Researcher: The target is the GapA-binding peptide SR1P from Bacillaceae: MEANKKWLSIPKEIRSELINNVFCRNCSDVVAIESFTIEDNQFGIVLKGKCQQCGHAVARVIESE

The starting design is an antibody Fv: VH: QITLKESGPTLVKPTQTLTLTCTFSGFSLTDLERGLSWIRQPPGKALEWLALIMDDDRKHNNPSLKSRLTVTKDTSKNQVVLTMTNMDPVDTATYYCARAANVHIAHYWGQGTLVTVSS VL: DIQMTQSPSSLSTSVGDRVTITCRASQGIGKTLAWYQQKPGKAPKLLIYEAFILQSGVASRFSGSGSGTDFTFTISSLQPEDVATYFCQQFRRMLYTFGQGTKLEIK

Computed backbone of the complex, before any changes:
């Protein structure tokens, strides 16, 4: 609830870029995240989902400060 | 407040082993996708990434330094230790520790410590 | 390895001037590029990530653009406190690499 609100407060252009720049440990590369949920984090939010390329679990931390 | 501080010797002789400790506060290395990087900068030269240790103990060392680097962490003390063997005058640099996130961008840095390697 | 080449190596200009620094990657990196400011005797400070996203608390006169191999960092109106060395960094692939830096001075 609160995490989703923080995510949507980020401009759409920036949100689009952030979902395309997630590190995948399995691919050893920056990939797109898909099928993700949004969770609160002490410093902001975390996107948790799957690597578009290999399906391995990935996460992107987005800190507000 | 997030803070990081490098500590260890400032003068090392060639062939000796350097041990640097990064002590940090305001975050935990058990937090998801949290990492700590070691980065050095020779005087007047570009930054060089050395090593990264992640929340799940995954380690990434600069391959040009191969087995010279060891990174360990002690989450109960909020410390990460860098060990670098067989020091040489070309290793003279300011050494930084920095907090990284999952894309490994260094957002918070220590003040750095100059390590001089000479006879 | 992905190599980062900055231009120019140094720049001297006047307060209020527009400053442009470029960075070229040896292979395509999309927008996985960051810009840092480093003042003498200090650690680098992150200004921009993802090529164009301004870090929180960073003045709006700083901006970045580019994708692929060619990237631009701009200061719209130079201020005295902007005297520093500026570095780009790619974060596409290990080994992460930095540009050699651009030293910015005021005339």
């Amino acid at each position: 609830m609160e995490a989703n609100k923080k995510w949507l407060s980020i401009p759409k252009e920036i949100r689009s870029e952030l979902i395309n720049n997630v590190f995948c440990r399995n691919c050893s590369d920056v990939v797109a995240i898909e099928s993700f949920t949004i969770e609160d984090n002490q410093f902001g939010i975390v996107l948790k989902g799957k690597c578009q390329q290999c399906g391995h679990a990935v996460a992107r931390v987005i800190e507000s400060e | 407040q997030i803070t990081l501080k490098e500590s260890g010797p400032t003068l090392v002789k060639p062939t000796q082993t350097l041990t640097l400790t990064c002590t940090f506060s305001g975050f935990s290395l058990t937090d998801l996708e949290r990492g700590l990087s070691w980065i050095r900068q020779p005087p007047g030269k570009a930054l060089e990434w050395l090593a990264l240790i992640m929340d799940d103990d995954r380690k990434h060392n600069n391959p040009s330094l191969k087995s010279r680097l060891t990174v360990t962490k002690d989450t109960s003390k909020n410390q990460v230790v860098l060990t670098m063997t067989n020091m040489d005058p070309v290793d003279t640099a300011t050494y930084y520790c920095a907090r990284a996130a999952n894309v490994h961008i260094a957002h918070y840095w220590g003040q750095g410590t100059l390590v001089t390697v000479s006879s | 390895d992905i190599q980062m080449t900055q231009s120019p190596s140094s720049l001297s200009t006047s307060v209020g001037d527009r400053v442009t620094i470029t960075c070229r990657a040896s292979q395509g990196i999309g927008k996985t590029l960051a810009w840092y400011q480093q003042k003498p005797g200090k650690a680098p400070k992150l200004l921009i990530y993802e090529a164009f996203i301004l870090q929180s608390g960073v003045a709006s006169r700083f901006s970045g653009s580019g994708s692929g191999t060619d990237f631009t960092f701009t200061i719209s109106s130079l201020q005295p406190e902007d005297v520093a060395t500026y570095f780009c960094q790619q974060f596409r692939r290990m080994l992460y690499t930095f540009g050699q830096g651009t030293k910015l001075e005021i005339k």

How does it sit on the target?

Modeller: All structures and binding changes here are computed predictions, not observations. Numbering runs sequentially along each chain.

In CDR-H3, VH Asn102 hydrogen-bonds to the target backbone at Ala59 and Val61 and rests against Arg60. VH Glu33 and Asp56 form salt bridges with target Arg25, as VH Arg34 and Arg99 do with target Glu63. CDR-L2 lies along the target helix bearing Glu13, Ile14 and Glu17, while VL Arg92 and Arg93 pair with target Asp29.

Researcher: What happens with tyrosine in place of both VL Phe52 in CDR-L2 and VL Arg92 in CDR-L3?

Modeller: Predicted binding is weaker, so the start remains the running best. The ring at VL 52 stays against target Glu17 but trades Glu13 for Ile14. VL Tyr92 loses the salt bridge to target Asp29 and finds no steady partner. The missing charge pair is a plausible cause, though this mutant cannot separate the swaps.

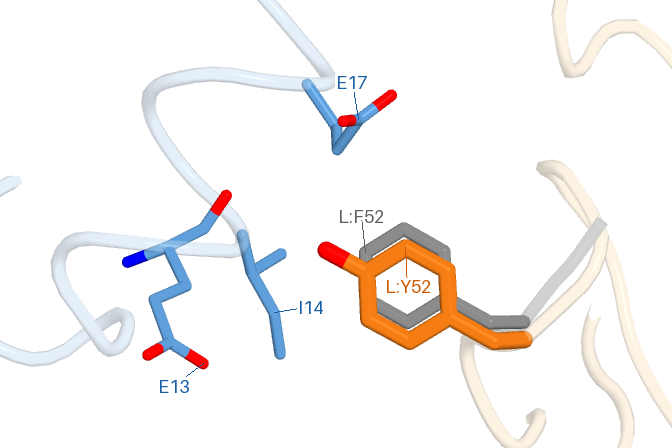
Tyrosine in place of VL Phe52 beside target Glu13, Ile14 and Glu17, with the old side chain gray, the new one orange and target residues blue. The close-ups each come from a single predicted structure, whose polar contacts are dashed; the text goes by what most predictions agree on, which may be fewer bonds.

Researcher: And arginine in place of VH His60 in CDR-H2, with isoleucine in place of VH Val103 in CDR-H3?

Modeller: That ranks about the same and is not kept. VH His60 has no steady contact, and arginine only grazes target Phe23. VH 103 shifts from target Arg60 to Asn21, Val22 and Phe23, apparently an even exchange.

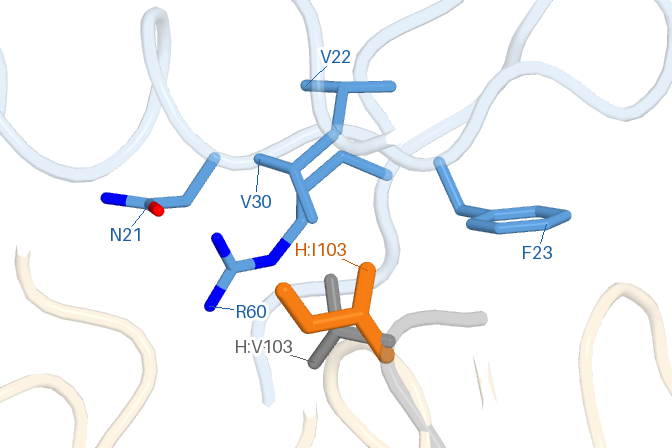
Isoleucine in place of VH Val103, with target Asn21, Val22, Phe23, Val30 and Arg60.

Researcher: What about arginine in place of VH Asp31 in CDR-H1, plus phenylalanine in place of VL Tyr49 in the framework?

Modeller: This mutant ranks worse than the start. Originally, VH Asp31 brushes target Gln42 and Phe43, and VL Tyr49 brushes target Leu18 and Arg60. One swap reverses a charge and the other removes a hydroxyl, but the mutant cannot be placed reliably, so contacts do not explain the result.

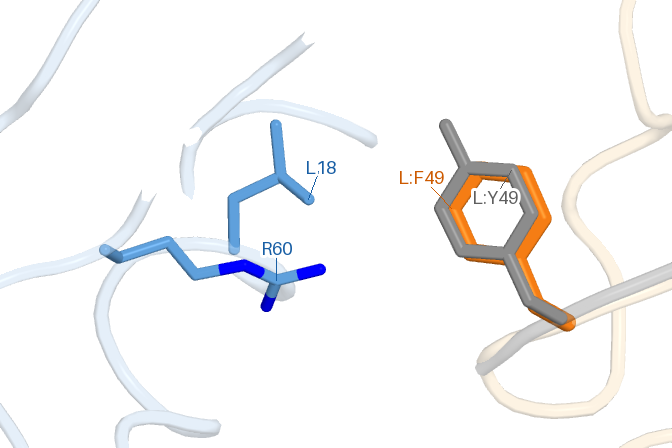
Phenylalanine in place of VL Tyr49, with target Leu18 and Arg60.

Researcher: How does leucine in place of VH Ala101, in CDR-H3, fare?

Modeller: It is expected to be a stronger binder and becomes the running best. Alanine makes no steady contact, whereas leucine reaches target Val61 and Glu63. Its longer, branched side chain probably covers nonpolar surface that a methyl group cannot reach. That seems to outweigh VH Ile2 and Phe27 leaving target Phe43, and VL Glu50 losing its hydrogen bond to target Asn21.

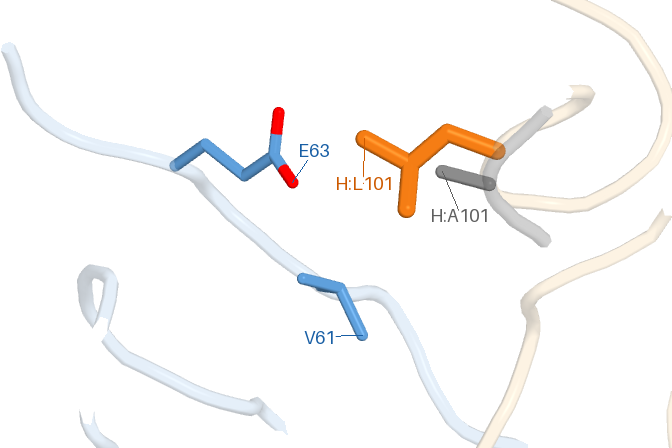
Leucine in place of VH Ala101, with target Val61 and Glu63.

Researcher: On that background, what does tryptophan in place of neighbouring VH Asn102 do?

Modeller: Predicted affinity is far lower. In the running best, asparagine lies against target Arg60 and Val61 and hydrogen-bonds to the Val61 backbone. Tryptophan keeps Arg60 but leaves Val61 for Asn21 and Val22. The bulky ring probably cannot fit against this strand as the small amide does.

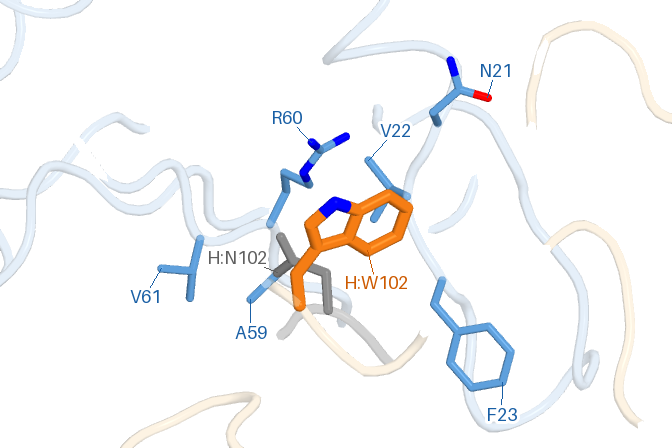
Tryptophan in place of VH Asn102, with target Asn21 to Phe23 and Ala59 to Val61.

Researcher: And methionine in place of VH Asn102, with histidine in place of VL Ile53 in CDR-L2?

Modeller: The pair is computed to be highly unfavorable. It removes the amide that bonds to target Val61 and the hydrophobic side chain resting on target Ile14. Either loss could matter, but there is no trustworthy structure to show what the replacements do.

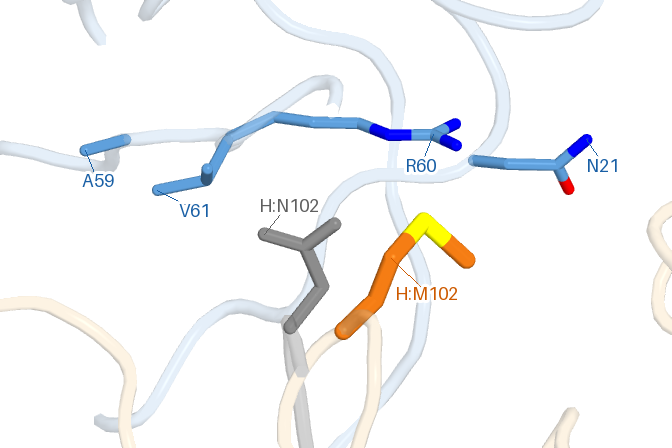
Methionine in place of VH Asn102, with target Asn21, Ala59, Arg60 and Val61.

Researcher: In CDR-H1, what about aspartate in place of VH Glu33 and threonine in place of VH Arg34?

Modeller: Predicted binding is essentially unchanged, and the running best stands. The shorter VH Asp33 keeps the salt bridge to target Arg25 but no longer rests on Ala59 and Val61. VH Thr34 gives up both target Val61 and the Glu63 salt bridge, while VH Ile2 regains target Phe43. This suggests that the bridge from VH Arg34 is dispensable.

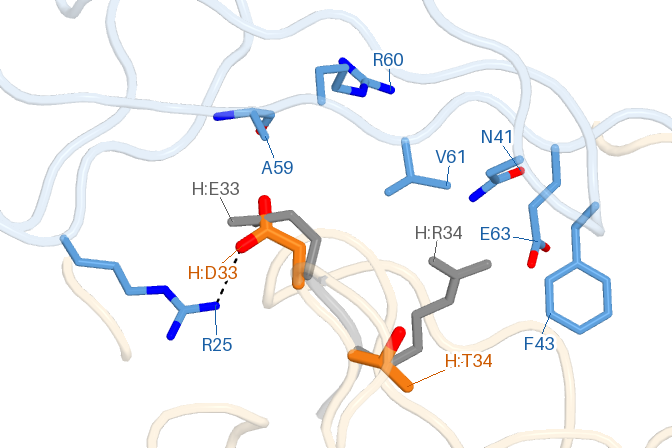
Aspartate and threonine in place of VH Glu33 and Arg34, with target residues including Arg25, Phe43, Ala59, Val61 and Glu63.

Researcher: What comes of glycine in place of VH Asp57 in CDR-H2, with aspartate in place of VH His107 in CDR-H3?

Modeller: The mutant ranks better, and both swaps join VH Leu101 in the running best. The contacts do not explain why. VH 57 has no steady contact before or after, and VH 107 goes from grazing target Glu63 to placing a like charge near it, which would normally repel. Neither swap can be credited alone.

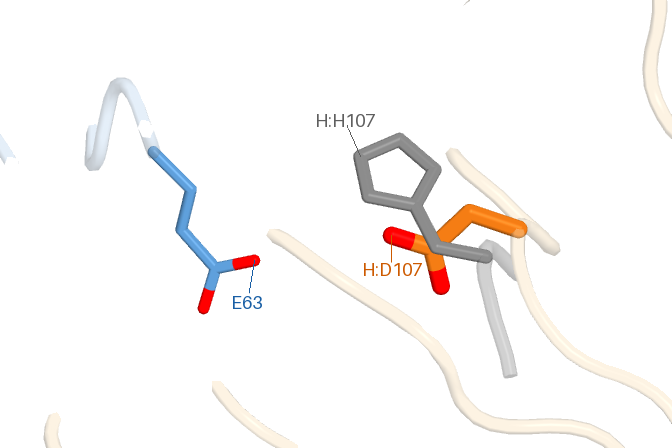
Aspartate in place of VH His107, with target Glu63.

Researcher: What about tyrosine in place of VL Arg92 by itself?

Modeller: It is expected to be a weaker binder, so arginine stays. The salt bridge to target Asp29 gives way to glancing contact with Asp29 and Val30, and VL Lys31 loses a salt bridge to target Glu17. A neutral ring seems a poor substitute for a positive charge here, which also fits the double tyrosine mutant.

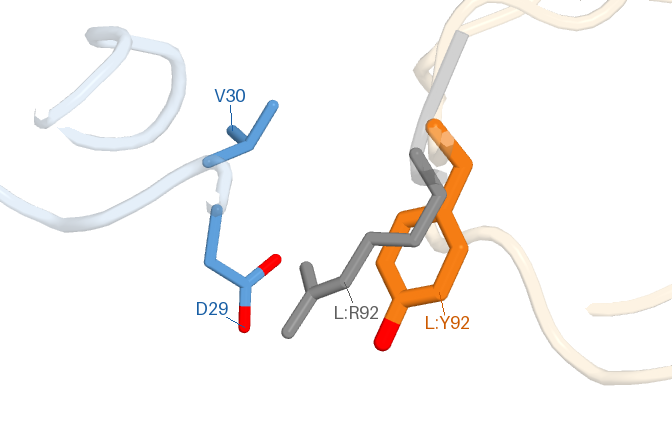
Tyrosine in place of VL Arg92, with target Asp29 and Val30.

Researcher: Suppose tryptophan in place of VH Asn102 comes with tyrosine in place of VH Val103?

Modeller: Predicted binding is much weaker. VH Trp102 keeps target Arg60 and, this time, the hydrogen bond to the Val61 backbone, yet loses the packing against Val61. VH Tyr103 stays on target Phe23 and adds a hydrogen bond to Arg25. Meanwhile, VH Glu33 loses its bridge to that arginine, and VH Arg34 and Leu101 come off target Val61. The backbone bond alone appears insufficient when the surrounding fit is disturbed.

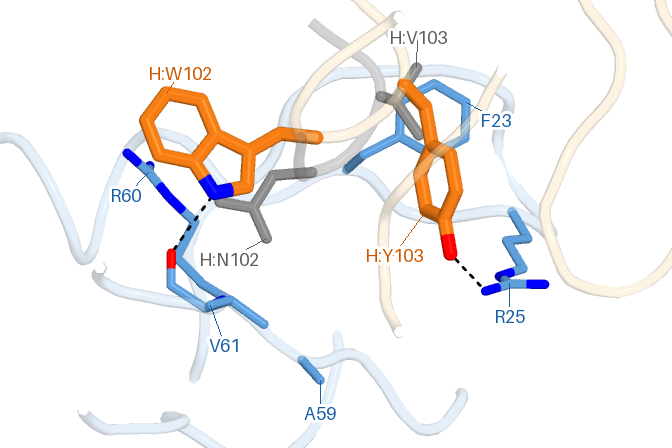
Tryptophan and tyrosine in place of VH Asn102 and Val103, with target Phe23, Arg25 and Ala59 to Val61.

Researcher: And isoleucine in place of VH Val103, with serine in place of VL Arg92?

Modeller: That ranks worse than the running best. Isoleucine sits on target Phe23, as valine does. VL Ser92 exchanges the salt bridge with target Asp29 for a hydrogen bond between its own backbone and that of target Val30. Some packing appears elsewhere, but VH Arg34 and Leu101 leave target Val61. The lost charge pair is again a suspect.

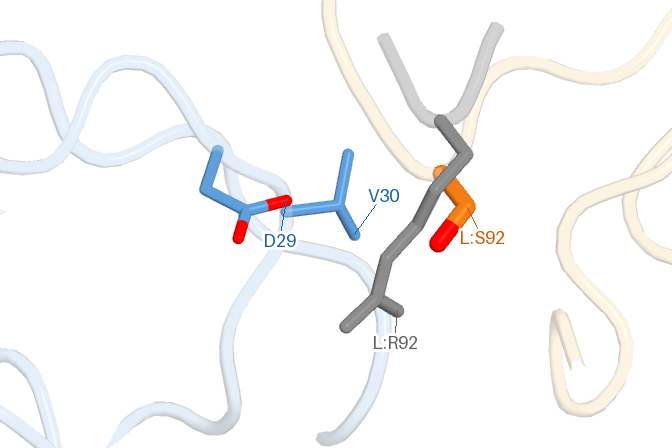
Serine in place of VL Arg92, with target Asp29 and Val30.

Researcher: How about serine in place of VH Asn102 and phenylalanine in place of VH Val103?

Modeller: Predicted affinity is much lower. VH Phe103 spreads beyond target Phe23 to Asn21, Val22, Val30 and Arg60. VH Ser102 only skims target Ala59, Arg60 and Val61, without the backbone bond. Serine may be too short to replace asparagine, though crowding by the new ring could contribute.

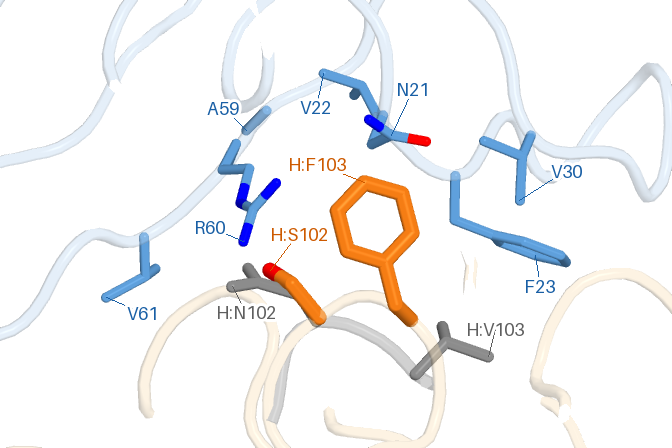
Serine and phenylalanine in place of VH Asn102 and Val103, with target Asn21 to Phe23, Val30 and Ala59 to Val61.

Researcher: What does isoleucine in place of VH Val103 do alone?

Modeller: It is computed to be roughly neutral, so valine stays. Both side chains lean on target Phe23. VL Arg92 gains a hydrogen bond to the backbone of target Val30, while VH Arg58 loses its packing against target Arg25. This points to VL Ser92 as the likely liability in the earlier pairing.

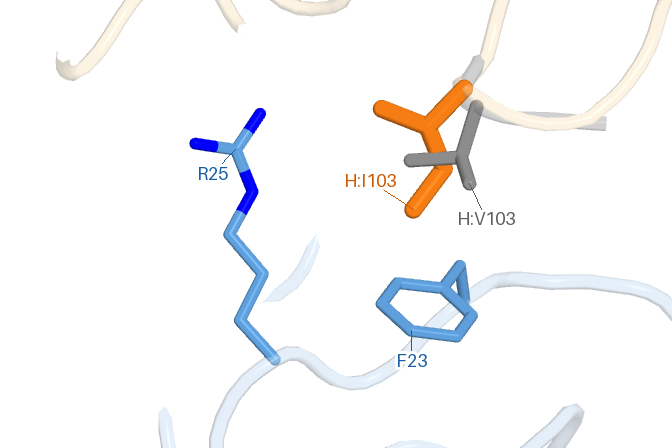
Isoleucine in place of VH Val103, with target Phe23 and Arg25.

Researcher: What about methionine in place of VH Arg34 and histidine in place of VH Gly35, both in CDR-H1?

Modeller: Predicted binding is far stronger, making this the running best. VH 34 leaves target Val61 and the Glu63 salt bridge to settle against Phe43, an aromatic partner suited to methionine's flexible, nonpolar chain. VH His35 just brushes target Arg25, where glycine has no steady contact. VH Asp31 now hydrogen-bonds to target Gln42 and rests on Phe43, and VH Met54 meets target Phe23. Better coverage of these two rings may explain the gain, but neither swap is isolated.

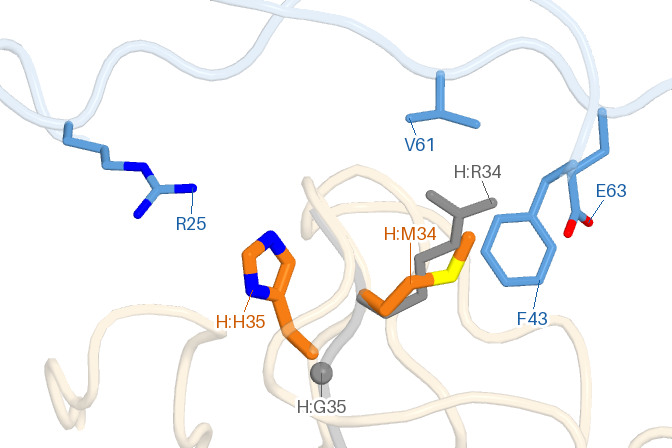
Methionine and histidine in place of VH Arg34 and Gly35, with target Arg25, Phe43, Val61 and Glu63.

Researcher: And phenylalanine in place of VH Asn102, with arginine in place of VL Ser56 in CDR-L2?

Modeller: This mutant ranks far worse. VH Phe102 keeps target Arg60 but loses both the packing and the backbone bond at Val61, which VH Leu101 also leaves. VL Arg56 replaces a hydrogen bond to target Glu65 with packing there and a salt bridge to Glu63. Given the other mutants, losing asparagine is the likelier cause.

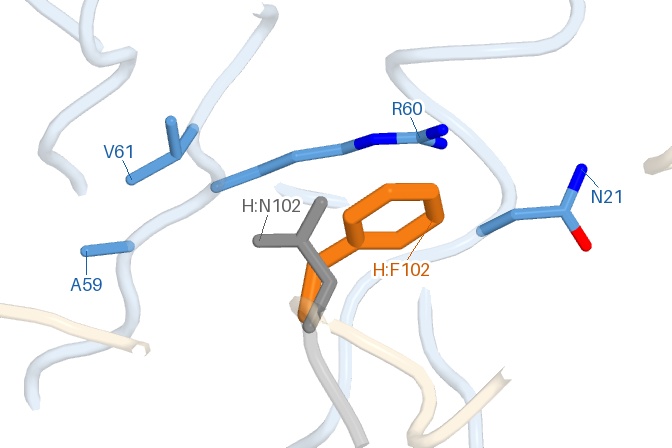
Phenylalanine in place of VH Asn102, with target Asn21, Ala59, Arg60 and Val61.

Researcher: Which design is best overall?

Modeller: The one carrying VH Met34, His35, Gly57, Leu101 and Asp107, with VL unchanged. It ranks far better than the start, and its interface is predicted with confidence. Its sequence is: VH: QITLKESGPTLVKPTQTLTLTCTFSGFSLTDLEMHLSWIRQPPGKALEWLALIMDDGRKHNNPSLKSRLTVTKDTSKNQVVLTMTNMDPVDTATYYCARALNVHIADYWGQGTLVTVSS VL: DIQMTQSPSSLSTSVGDRVTITCRASQGIGKTLAWYQQKPGKAPKLLIYEAFILQSGVASRFSGSGSGTDFTFTISSLQPEDVATYFCQQFRRMLYTFGQGTKLEIK

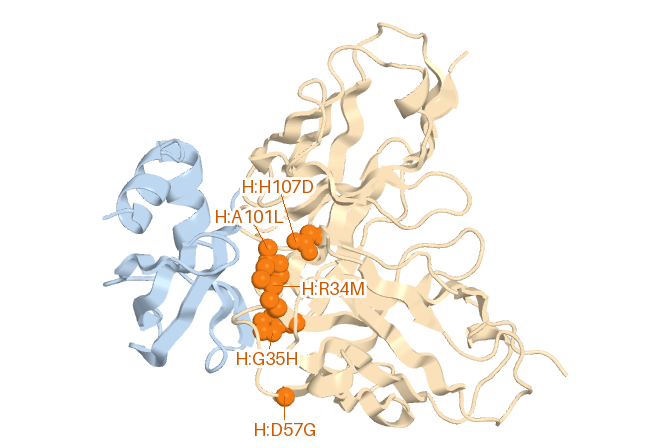
The whole final complex, with the target pale blue, the binder pale orange and side chains that differ from the start as orange spheres.

Researcher: So what does this target want from a binder?

Modeller: The predictions favor a close fit around target Val61, with leucine at VH 101 for nonpolar packing and asparagine at VH 102 to both pack and bond to the backbone. Valine or isoleucine at VH 103 suffices for target Phe23. They also favor arginine at VL 92 opposite target Asp29, and VH Met34 with His35, the methionine lying on target Phe43. VH Gly57 and Asp107 are favored together, for unclear reasons.

The best model also surrounds target Arg25 with acidic VH Glu33, Asp55 and Asp56, pairs VH Arg99 with target Glu63, and lays hydrophobic VL Phe52 and Ile53 on the target helix, though their individual contributions are unknown.

The predictions argue against removing the charge at VL 92 and, above all, against replacing VH Asn102. Every mutant lacking that asparagine ranks far worse, even when an aromatic neighbour adds contacts.